Target, a putative bacterial tRNA (cytidine(34)-2'-O)-methyltransferase: MPLNIVLVEPEIPQNTGNIVRTCAATGSRLHLVRPLGFSVEDKYLKRSGLDYWNLVDITYYDSFDELREKYKDGLFYYATTKAKKTHSDVEYKDNTFIVFGKETKGLPESLLNANKEYCIRIPMVDIEAARSLNLANSVSIVVYEGLRQLKYPNMR

Starting antibody Fv: VH: QVQLQQSGPRLVRPSQTLSLTCAISGDSITNPDSEWSWIRQSPSRGLEWLGYTEYRGSFTNEYAVSVKSRITVNPDTSRNQFTLQLNSVTPEDTALYYCARIHVDDSGVFSEYWGQGTLVTVSS VL: QSALTQPASVSGSPGQSITISCTGTSSDKEWYQPVTWYQQHPDKAPKVLLYYSIFRPSGVSSRFSGSKSGNTASLTISGLQAEDQADYHCSSDLPDEGDVFGGGTKLTVL

Predicted starting complex, target first:
């Protein structure tokens, strides 16, 4: 089974559209936690996602708790710049969930504090201009580390 | 930096065609990240988006419903400019006309630049 | 009449915070399209203050902030200054109407 990408309250349609393309290319599932900062009919979302939107298994949730209860036995990692472990320091398994926060604030502190052992960070140089990565780029980096560990199932 | 230079007549008689030109420097009209718009402003109507053109493999246009039957936006790649043609004008088309460039990169970073504006009077 | 409703005018004193609303029509139970906010001084073209409802372009003061909830977007100006006296417009790409501007709000700094 593929990886599961969770976007919690995404705000920029181009990022979500680009992530849909990544999910299509990797066979990953996409989980969107409302509220979204844009309509699914947004022209910039359609422009970046083009026809890939219909190729991806996309599920919507009214809260992260709804998703977490549906998959209470799932393996979840939480992406944050504040984590001690890197994205490559953890083991990815089939059906692993990788959770990303909104572009402006990331994930809520309460969620991160409740899941400290499962928080992961993309290593970056320690300079102010490079403090964070674009959301779509971050998703691609972590997804491909997980896929590398899973040996690119059904991929060439 | 991007600059938009507007030109065209400032007086047009009713029933004629209003034609304005927006010349682009610092960007290309075929830049797929850019949209090229016409907007007008009048005391009675405020700001009104009229239409735009954009290039993604070919030019596509979108027009406001209120003017869709009368408007054409024409890109010109050889001169790096785009024109507004508004047919069958009436005094209600008297307004300050702006062209604008909207640029949105892959990360959703937004920038918007407006031309200087051209006041067009429709009067006999 | 615009599908986006703004108050015709608002006023405030220097140092105060003020909020300008932009409300979709009642025919849209939930308006979720993002809003662009513009500032327009007399005889000048509008300038973008916020895009996607909440993001500031480079060079825009952090005194300008935005929010959107339900059918209403809001522009908040904190620490009001004399140069904030201007017209303020919202715009959005609405279903079936395309890009639409609100009627505009004249801000007076007292």
């Amino acid at each position: 089974m593929p990886l599961n990408i969770v976007l919690v309250e995404p705000e920029i349609p181009q990022n979500t559209g680009n992530i849909v393309r990544t999910c299509a290319a990797t066979g990953s599932r996409l989980h969107l936690v409302r509220p979204l900062g844009f309509s699914v009919e947004d022209k910039y979302l359609k422009r970046s996602g083009l026809d890939y939107w219909n190729l991806v298994d996309i599920t919507y949730y009214d809260s992260f708790d709804e998703l977490r209860e549906k998959y209470k036995d799932g393996l979840f990692y939480y992406a944050t710049t504040k984590a001690k472990k890197t994205h490559s320091d953890v083991e990815y398994k089939d059906n692993t969930f990788i959770v990303f926060g909104k572009e402006t604030k990331g994930l809520p502190e309460s969620l991160l504090n409740a899941n400290k052992e499962y928080c992961i960070r993309i290593p970056m140089v320690d300079i102010e201009a490079a403090r964070s990565l674009n959301l779509a780029n971050s998703v691609s980096i972590v997804v491909y580390e997980g896929l590398r560990q899973l040996k690119y199932p059904n991929m060439r | 930096q991007v600059q938009l230079q507007q030109s065209g007549p400032r007086l047009v008689r009713p029933s004629q065609t209003l034609s304005l030109t927006c010349a682009i420097s610092g960007d290309s009209i075929t830049n797929p990240d850019s949209e090229w718009s016409w907007i007008r402003q009048s005391p009675s109507r405020g700001l009104e988006w009229l239409g735009y053109t954009e290039y993604r493999g070919s030019f596509t246009n979108e027009y406001a419903v209120s003017v869709k039957s009368r408007i054409t936006v024409n890109p010109d790649t050889s001169r790096n400019q785009f024109t507004l043609q508004l047919n069958s004008v009436t005094p209600e088309d008297t307004a300050l006309y702006y062209c604008a460039r909207i640029h949105v990169d892959d990360s959703g970073v937004f920038s918007e630049y407006w031309g200087q504006g051209t006041l067009v009077t429709v009067s006999s | 009449q615009s599908a986006l409703t703004q108050p015709a005018s608002v006023s405030g004193s220097p140092g105060q915070s003020i909020t300008i609303s932009c409300t979709g029509t009642s025919s849209d139970k939930e308006w979720y399209q993002p809003v662009t906010w513009y500032q327009q001084h007399p005889d000048k073209a509008p300038k973008v203050l916020l895009y996607y409802s909440i993001f500031r372009p480079s060079g825009v003061s952090s005194r300008f902030s935005g929010s959107k909830s339900g059918n209403t977007a809001s522009l908040t100006i904190s620490g009001l200054q004399a140069e904030d006296q201007a017209d303020y417009h919202c715009s959005s790409d609405l279903p079936d109407e395309g890009d639409v501007f609100g009627g505009g709000t004249k801000l007076t700094v007292l």

Binder residues carry the prefix H: (heavy chain) or L: (light chain), and target residues have none. Numbering is sequential along each chain.

The site combined helical residues (P13, Q14, N15, N18, K43, Y44, R47) with loop residues (E11, I12, G37, F38, S39, E103, T104, N134). In the starting model, the heavy chain faced K43, Y44 and R47 and reached N18 and N134 through CDR-H3. The light chain met E11 through Q14, S39 and T104. All structures and binding outcomes were computational estimates, and none was measured.

## Mutant 1: H:E35

The first mutation was E to D at position H:35, in CDR-H1, where the glutamate formed salt bridges with K43 and R47 and both hydrogen-bonded to and lay against Y44. The modelled interface deteriorated, and the starting design was retained. The mutant could not be placed reliably on the target. Aspartate keeps the charge but is one carbon shorter, so reach probably mattered.

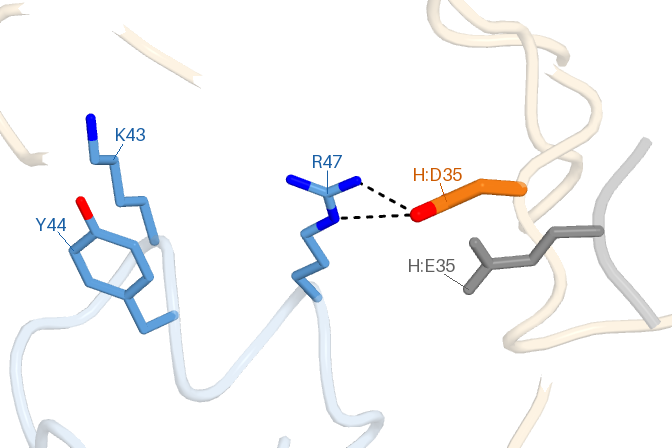
E to D at position H:35 near K43, Y44 and R47, with the old side chain gray, the new one orange and target residues blue. Throughout, dashed lines are the polar contacts of just the one model drawn; a bond that most other predictions lack is treated as absent in the text.

## Mutant 2: L:Y52

In CDR-L2, Y to Q at position L:52 replaced a tyrosine that rested on P13 and hydrogen-bonded to Q14. The predicted effect was strongly negative, and the tyrosine stayed. No reliable binding geometry emerged. Glutamine can form hydrogen bonds, but presumably could not replace the ring's broad packing surface.

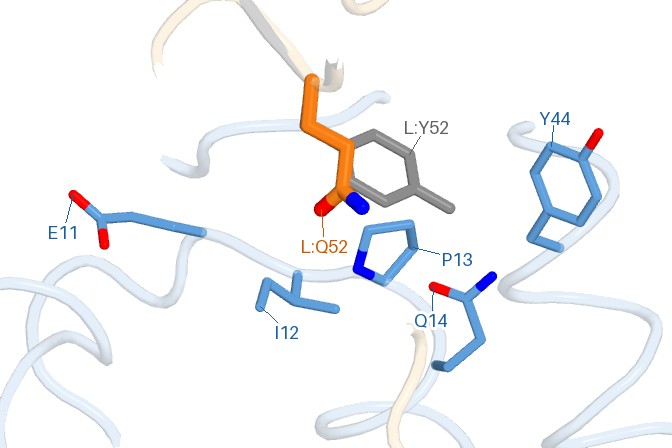
Y to Q at position L:52, overlaid on the earlier design's pose, with E11, I12, P13, Q14 and Y44.

## Mutant 3: L:P34

P to S at position L:34 altered a CDR-L1 residue that only grazed G37, F38 and D42. The mutation was predicted to be beneficial and was carried forward. Serine kept just a faint contact with G37, so contacts did not explain the gain. Removing proline's backbone constraint may have let the loop settle differently.

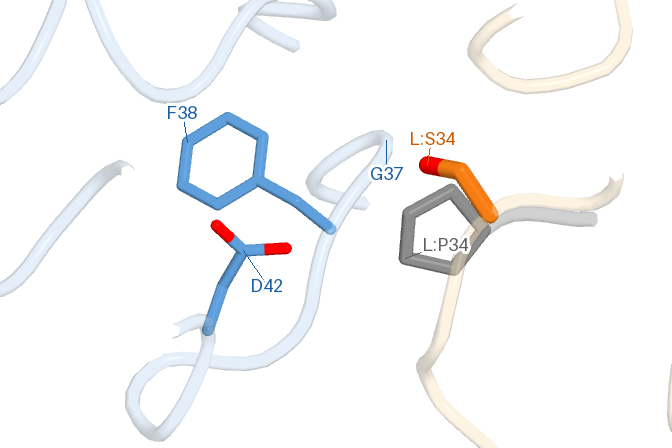
P to S at position L:34, with G37, F38 and D42.

## Mutant 4: H:Y52

The CDR-H2 mutation Y to I at position H:52 removed a hydrogen-bond partner of K43. It was predicted to be neutral, leaving the best design so far unchanged. Isoleucine made no consistent target contact, which suggested that the hydrogen bond contributed little.

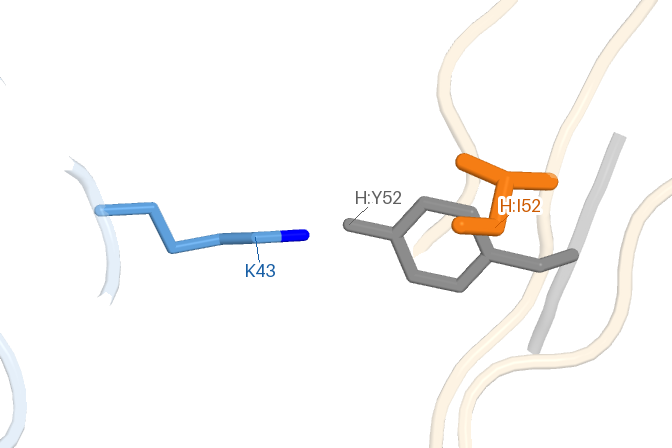
Y to I at position H:52, with K43.

## Mutant 5: H:S107

S to L at position H:107 lay in CDR-H3. The serine had hydrogen-bonded to N134 in the starting model, but in the best design so far it only brushed I12, Q14, N15 and N134. The predicted effect was negative, and serine was retained. Leucine kept only a marginal contact with N134. A larger, nonpolar side chain probably suited these mostly polar surroundings poorly.

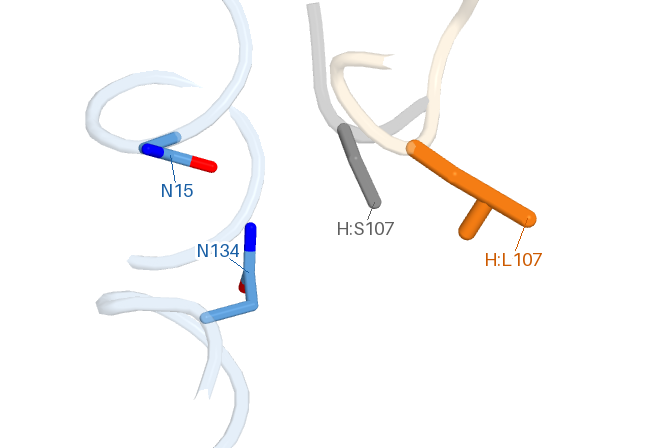
S to L at position H:107, with N15 and N134.

## Mutant 6: L:Y32

Next came Y to E at position L:32, in CDR-L1. The tyrosine had initially rested against S39 but by now had no persistent target contact. The modelled interface improved, and the mutation was kept. Glutamate packed against S39, as did its neighbour L:Q33. A flexible polar residue may have fitted this target loop better than a ring, and no salt bridge appeared that would point to charge as the cause.

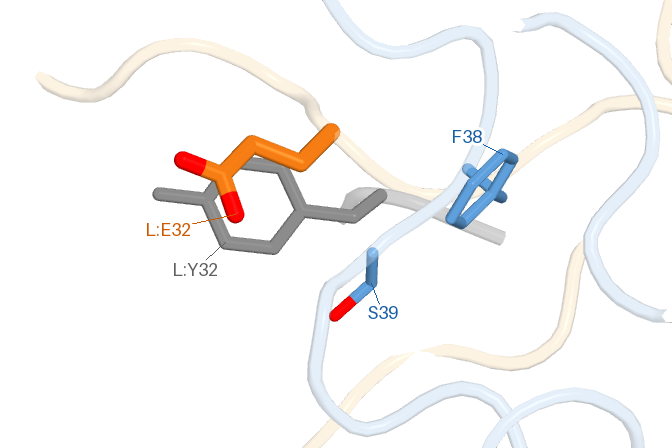
Y to E at position L:32, with F38 and S39.

## Mutant 7: L:S53

S to N at position L:53 changed a CDR-L2 residue with no regular partner on the target. The predicted effect was positive, and this mutant became the best design so far. Asparagine hydrogen-bonded to the backbone of G37, while L:Y52 gained packing against Q14. The longer amide side chain apparently spanned a gap that serine could not.

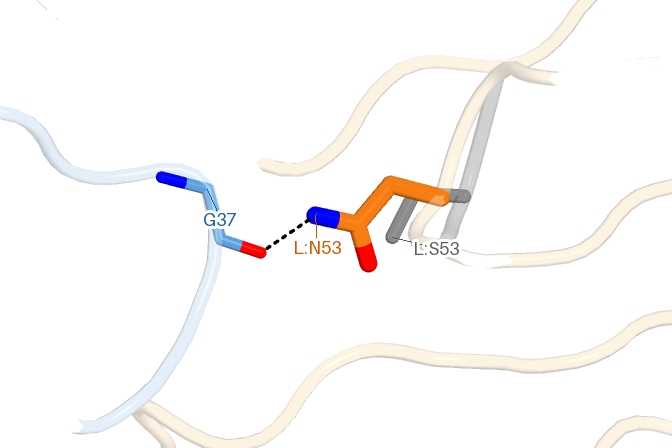
S to N at position L:53, with G37.

## Mutant 8: L:N53

N to T at position L:53 then replaced the asparagine bonded to the G37 backbone. This was predicted to be deleterious, so asparagine remained. Like serine, threonine made no lasting contact, consistent with a hydroxyl held too close to its own backbone to reach G37.

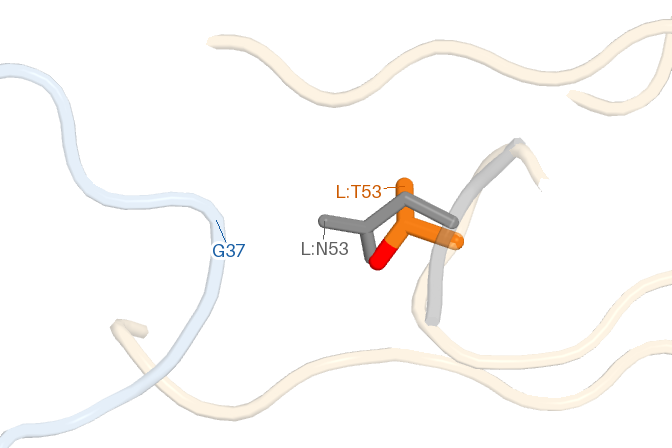
N to T at position L:53, with G37.

## Mutant 9: H:S107

With S to W at position H:107, a large aromatic residue replaced the serine that lightly touched I12, Q14, N15 and N134. The modelled interface deteriorated, and the mutation was dropped. Tryptophan did pack against N134, but together with leucine it suggested that hydrophobic bulk was unfavorable here even when it added contact.

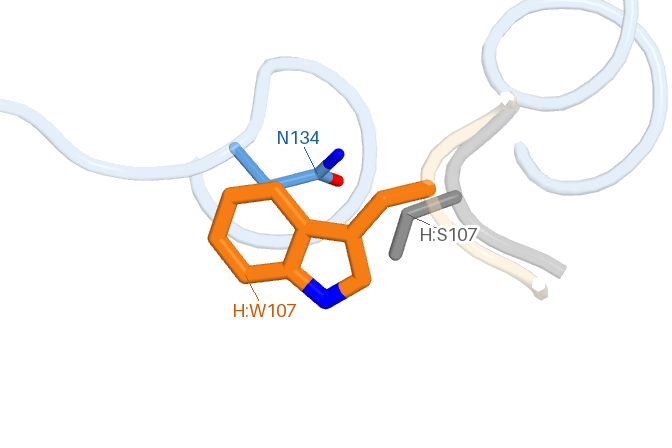
S to W at position H:107, with N134.

## Mutant 10: H:Y52

Y to D at position H:52 exchanged the tyrosine bonded to K43 for an acidic residue. The predicted effect was negligible, and tyrosine was kept. Aspartate had no stable target contact, although H:E54 gained a salt bridge with K43 and H:E35 gained packing against Y44. These shifts may have compensated, but the similar result with isoleucine implied a tolerant position.

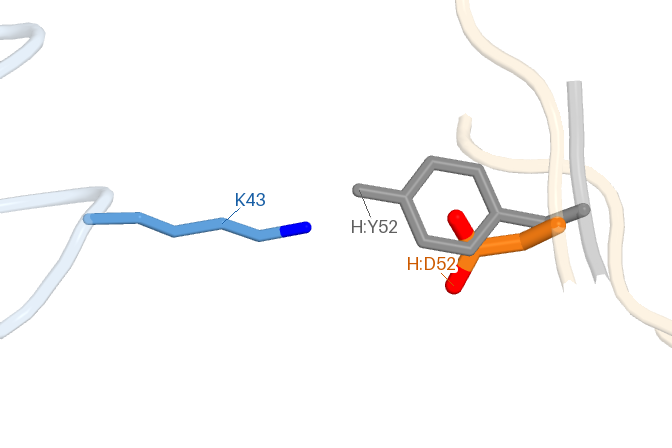
Y to D at position H:52, with K43.

## Mutant 11: H:G108

G to A at position H:108 added a methyl group to a CDR-H3 residue that skimmed I12 and Q14. The mutation was predicted to be strongly deleterious and was discarded. Alanine made the same light contacts, but the backbone hydrogen bond between H:D106 and N18 was lost. Glycine permits backbone angles that other residues disfavor, and the loop's shape may have depended on them.

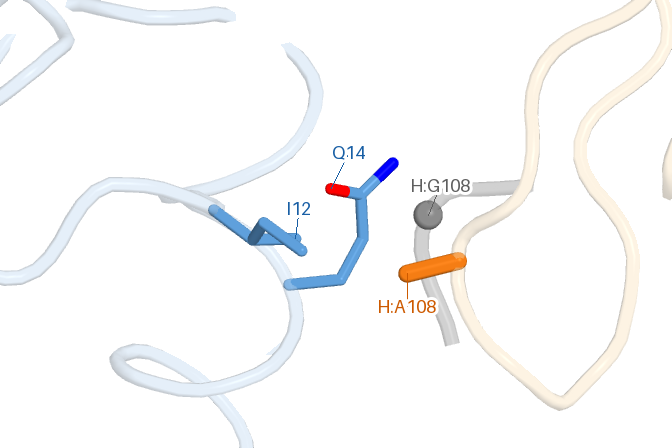
G to A at position H:108, with I12 and Q14.

## Mutant 12: H:S107

S to D at position H:107 introduced a charge where serine loosely contacted I12, Q14, N15 and N134. The modelled interface neither improved nor deteriorated appreciably, and serine stayed. Aspartate hydrogen-bonded to N134 without a net gain. Set beside leucine and tryptophan, it suggested that the position accepted small polar residues.

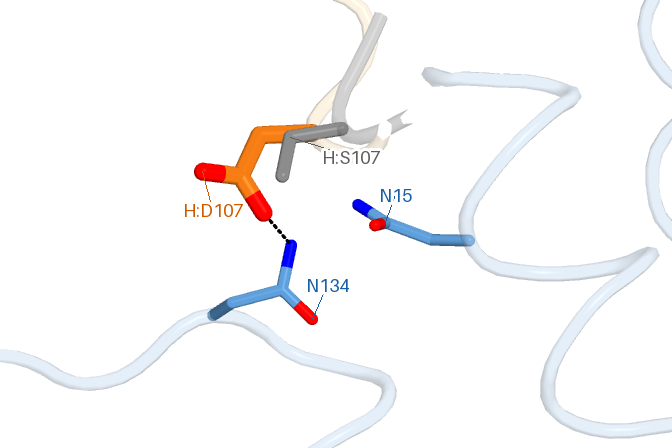
S to D at position H:107, with N15 and N134.

## Mutant 13: L:Q33

In CDR-L1, Q to T at position L:33 shortened a side chain that lay against S39. The predicted effect was negative, and glutamine was retained. Threonine scarcely reached S39, probably because its short, branched side chain could not cover the same distance.

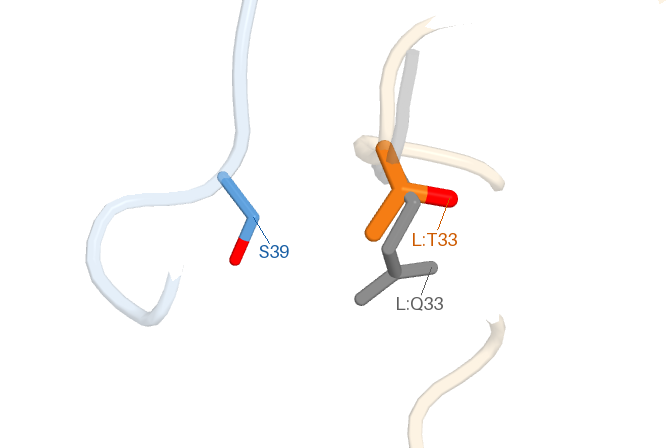
Q to T at position L:33, with S39.

## Mutant 14: L:F55

F to Y at position L:55 added a hydroxyl to the CDR-L2 ring seated against E11, I12 and T104. The modelled interface deteriorated sharply, and phenylalanine was kept. Tyrosine packed only against I12. L:Y52 lost its I12 packing and its hydrogen bond to Q14, instead meeting F38 and D42 and hydrogen-bonding to the latter, while L:Q33 lost its packing on S39. The hydroxyl may have been hard to accommodate, shifting the light chain across the site.

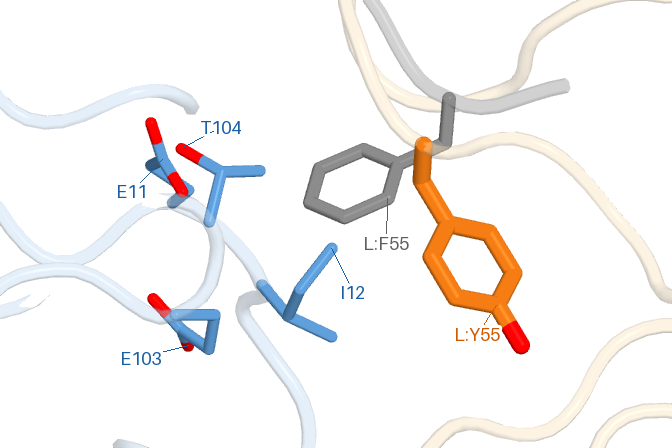
F to Y at position L:55, with E11, I12, E103 and T104.

## Mutant 15: L:Y52

R replaced the tyrosine in Y to R at position L:52, where the ring now covered I12, P13 and Q14 and the residue hydrogen-bonded to Q14. The mutation was predicted to be highly deleterious and was not adopted. As with glutamine, no dependable complex was obtained. Both results suggested that a flexible polar chain, charged or not, was a poor substitute for tyrosine.

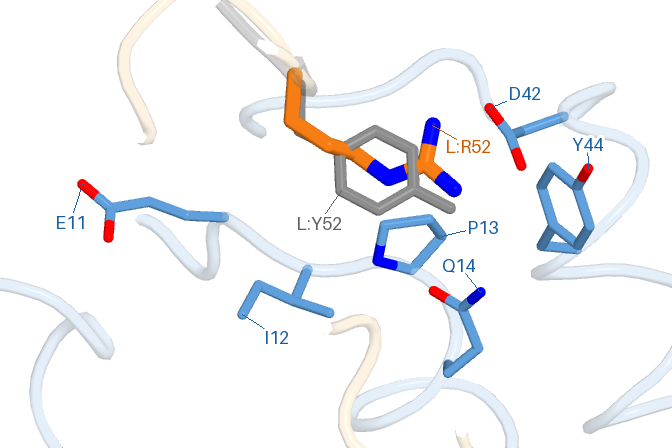
Y to R at position L:52, with E11, I12, P13, Q14, D42 and Y44.

## Mutant 16: L:I54

I to F at position L:54 enlarged a CDR-L2 residue that leaned on E11. The predicted effect was negative, so isoleucine remained. Phenylalanine packed against both E11 and T104, and the contacts therefore did not account for the loss. The ring may have crowded its neighbours.

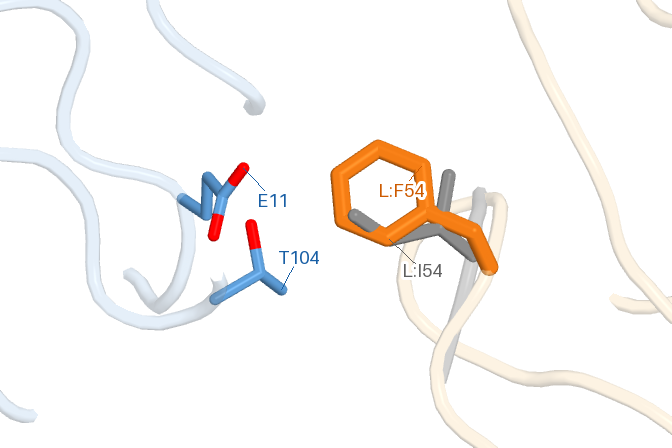
I to F at position L:54, with E11 and T104.

## Final design and site preferences

The best design overall was mutant 7: VH: QVQLQQSGPRLVRPSQTLSLTCAISGDSITNPDSEWSWIRQSPSRGLEWLGYTEYRGSFTNEYAVSVKSRITVNPDTSRNQFTLQLNSVTPEDTALYYCARIHVDDSGVFSEYWGQGTLVTVSS VL: QSALTQPASVSGSPGQSITISCTGTSSDKEWEQSVTWYQQHPDKAPKVLLYYNIFRPSGVSSRFSGSKSGNTASLTISGLQAEDQADYHCSSDLPDEGDVFGGGTKLTVL

It carried P to S at position L:34, Y to E at position L:32 and S to N at position L:53. Its modelled interface was greatly improved over the start and was predicted with confidence.

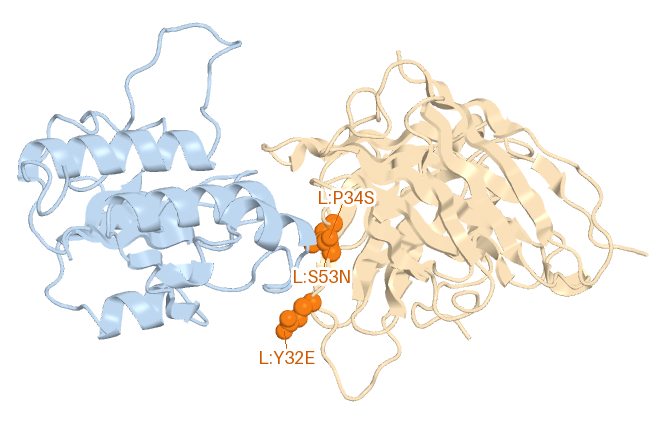
The final complex, with the target pale blue, the binder pale orange and side chains that differ from the start as orange spheres.

On the light chain, the predictions favored tyrosine at L:52 over I12, P13 and Q14, and phenylalanine at L:55 against E11, I12 and T104. They also favored polar side chains long enough to reach the G37 to S39 loop, namely L:N53, L:E32 and L:Q33, with serine rather than proline at L:34.

On the heavy chain, they favored glutamate at H:35 facing K43 and R47, glycine at H:108 and a small polar residue at H:107. H:52 tolerated both substitutions tried. H:E54 paired with R47, H:V104 lay against Y44 and H:D106 bonded to N18, but these positions were not varied.

The largest predicted losses came from replacing L:Y52 with flexible polar residues, adding a hydroxyl to L:F55 and adding a methyl to H:G108. The predictions also argued against shorter side chains at H:35, L:33 and L:53, hydrophobic bulk at H:107 and phenylalanine at L:54.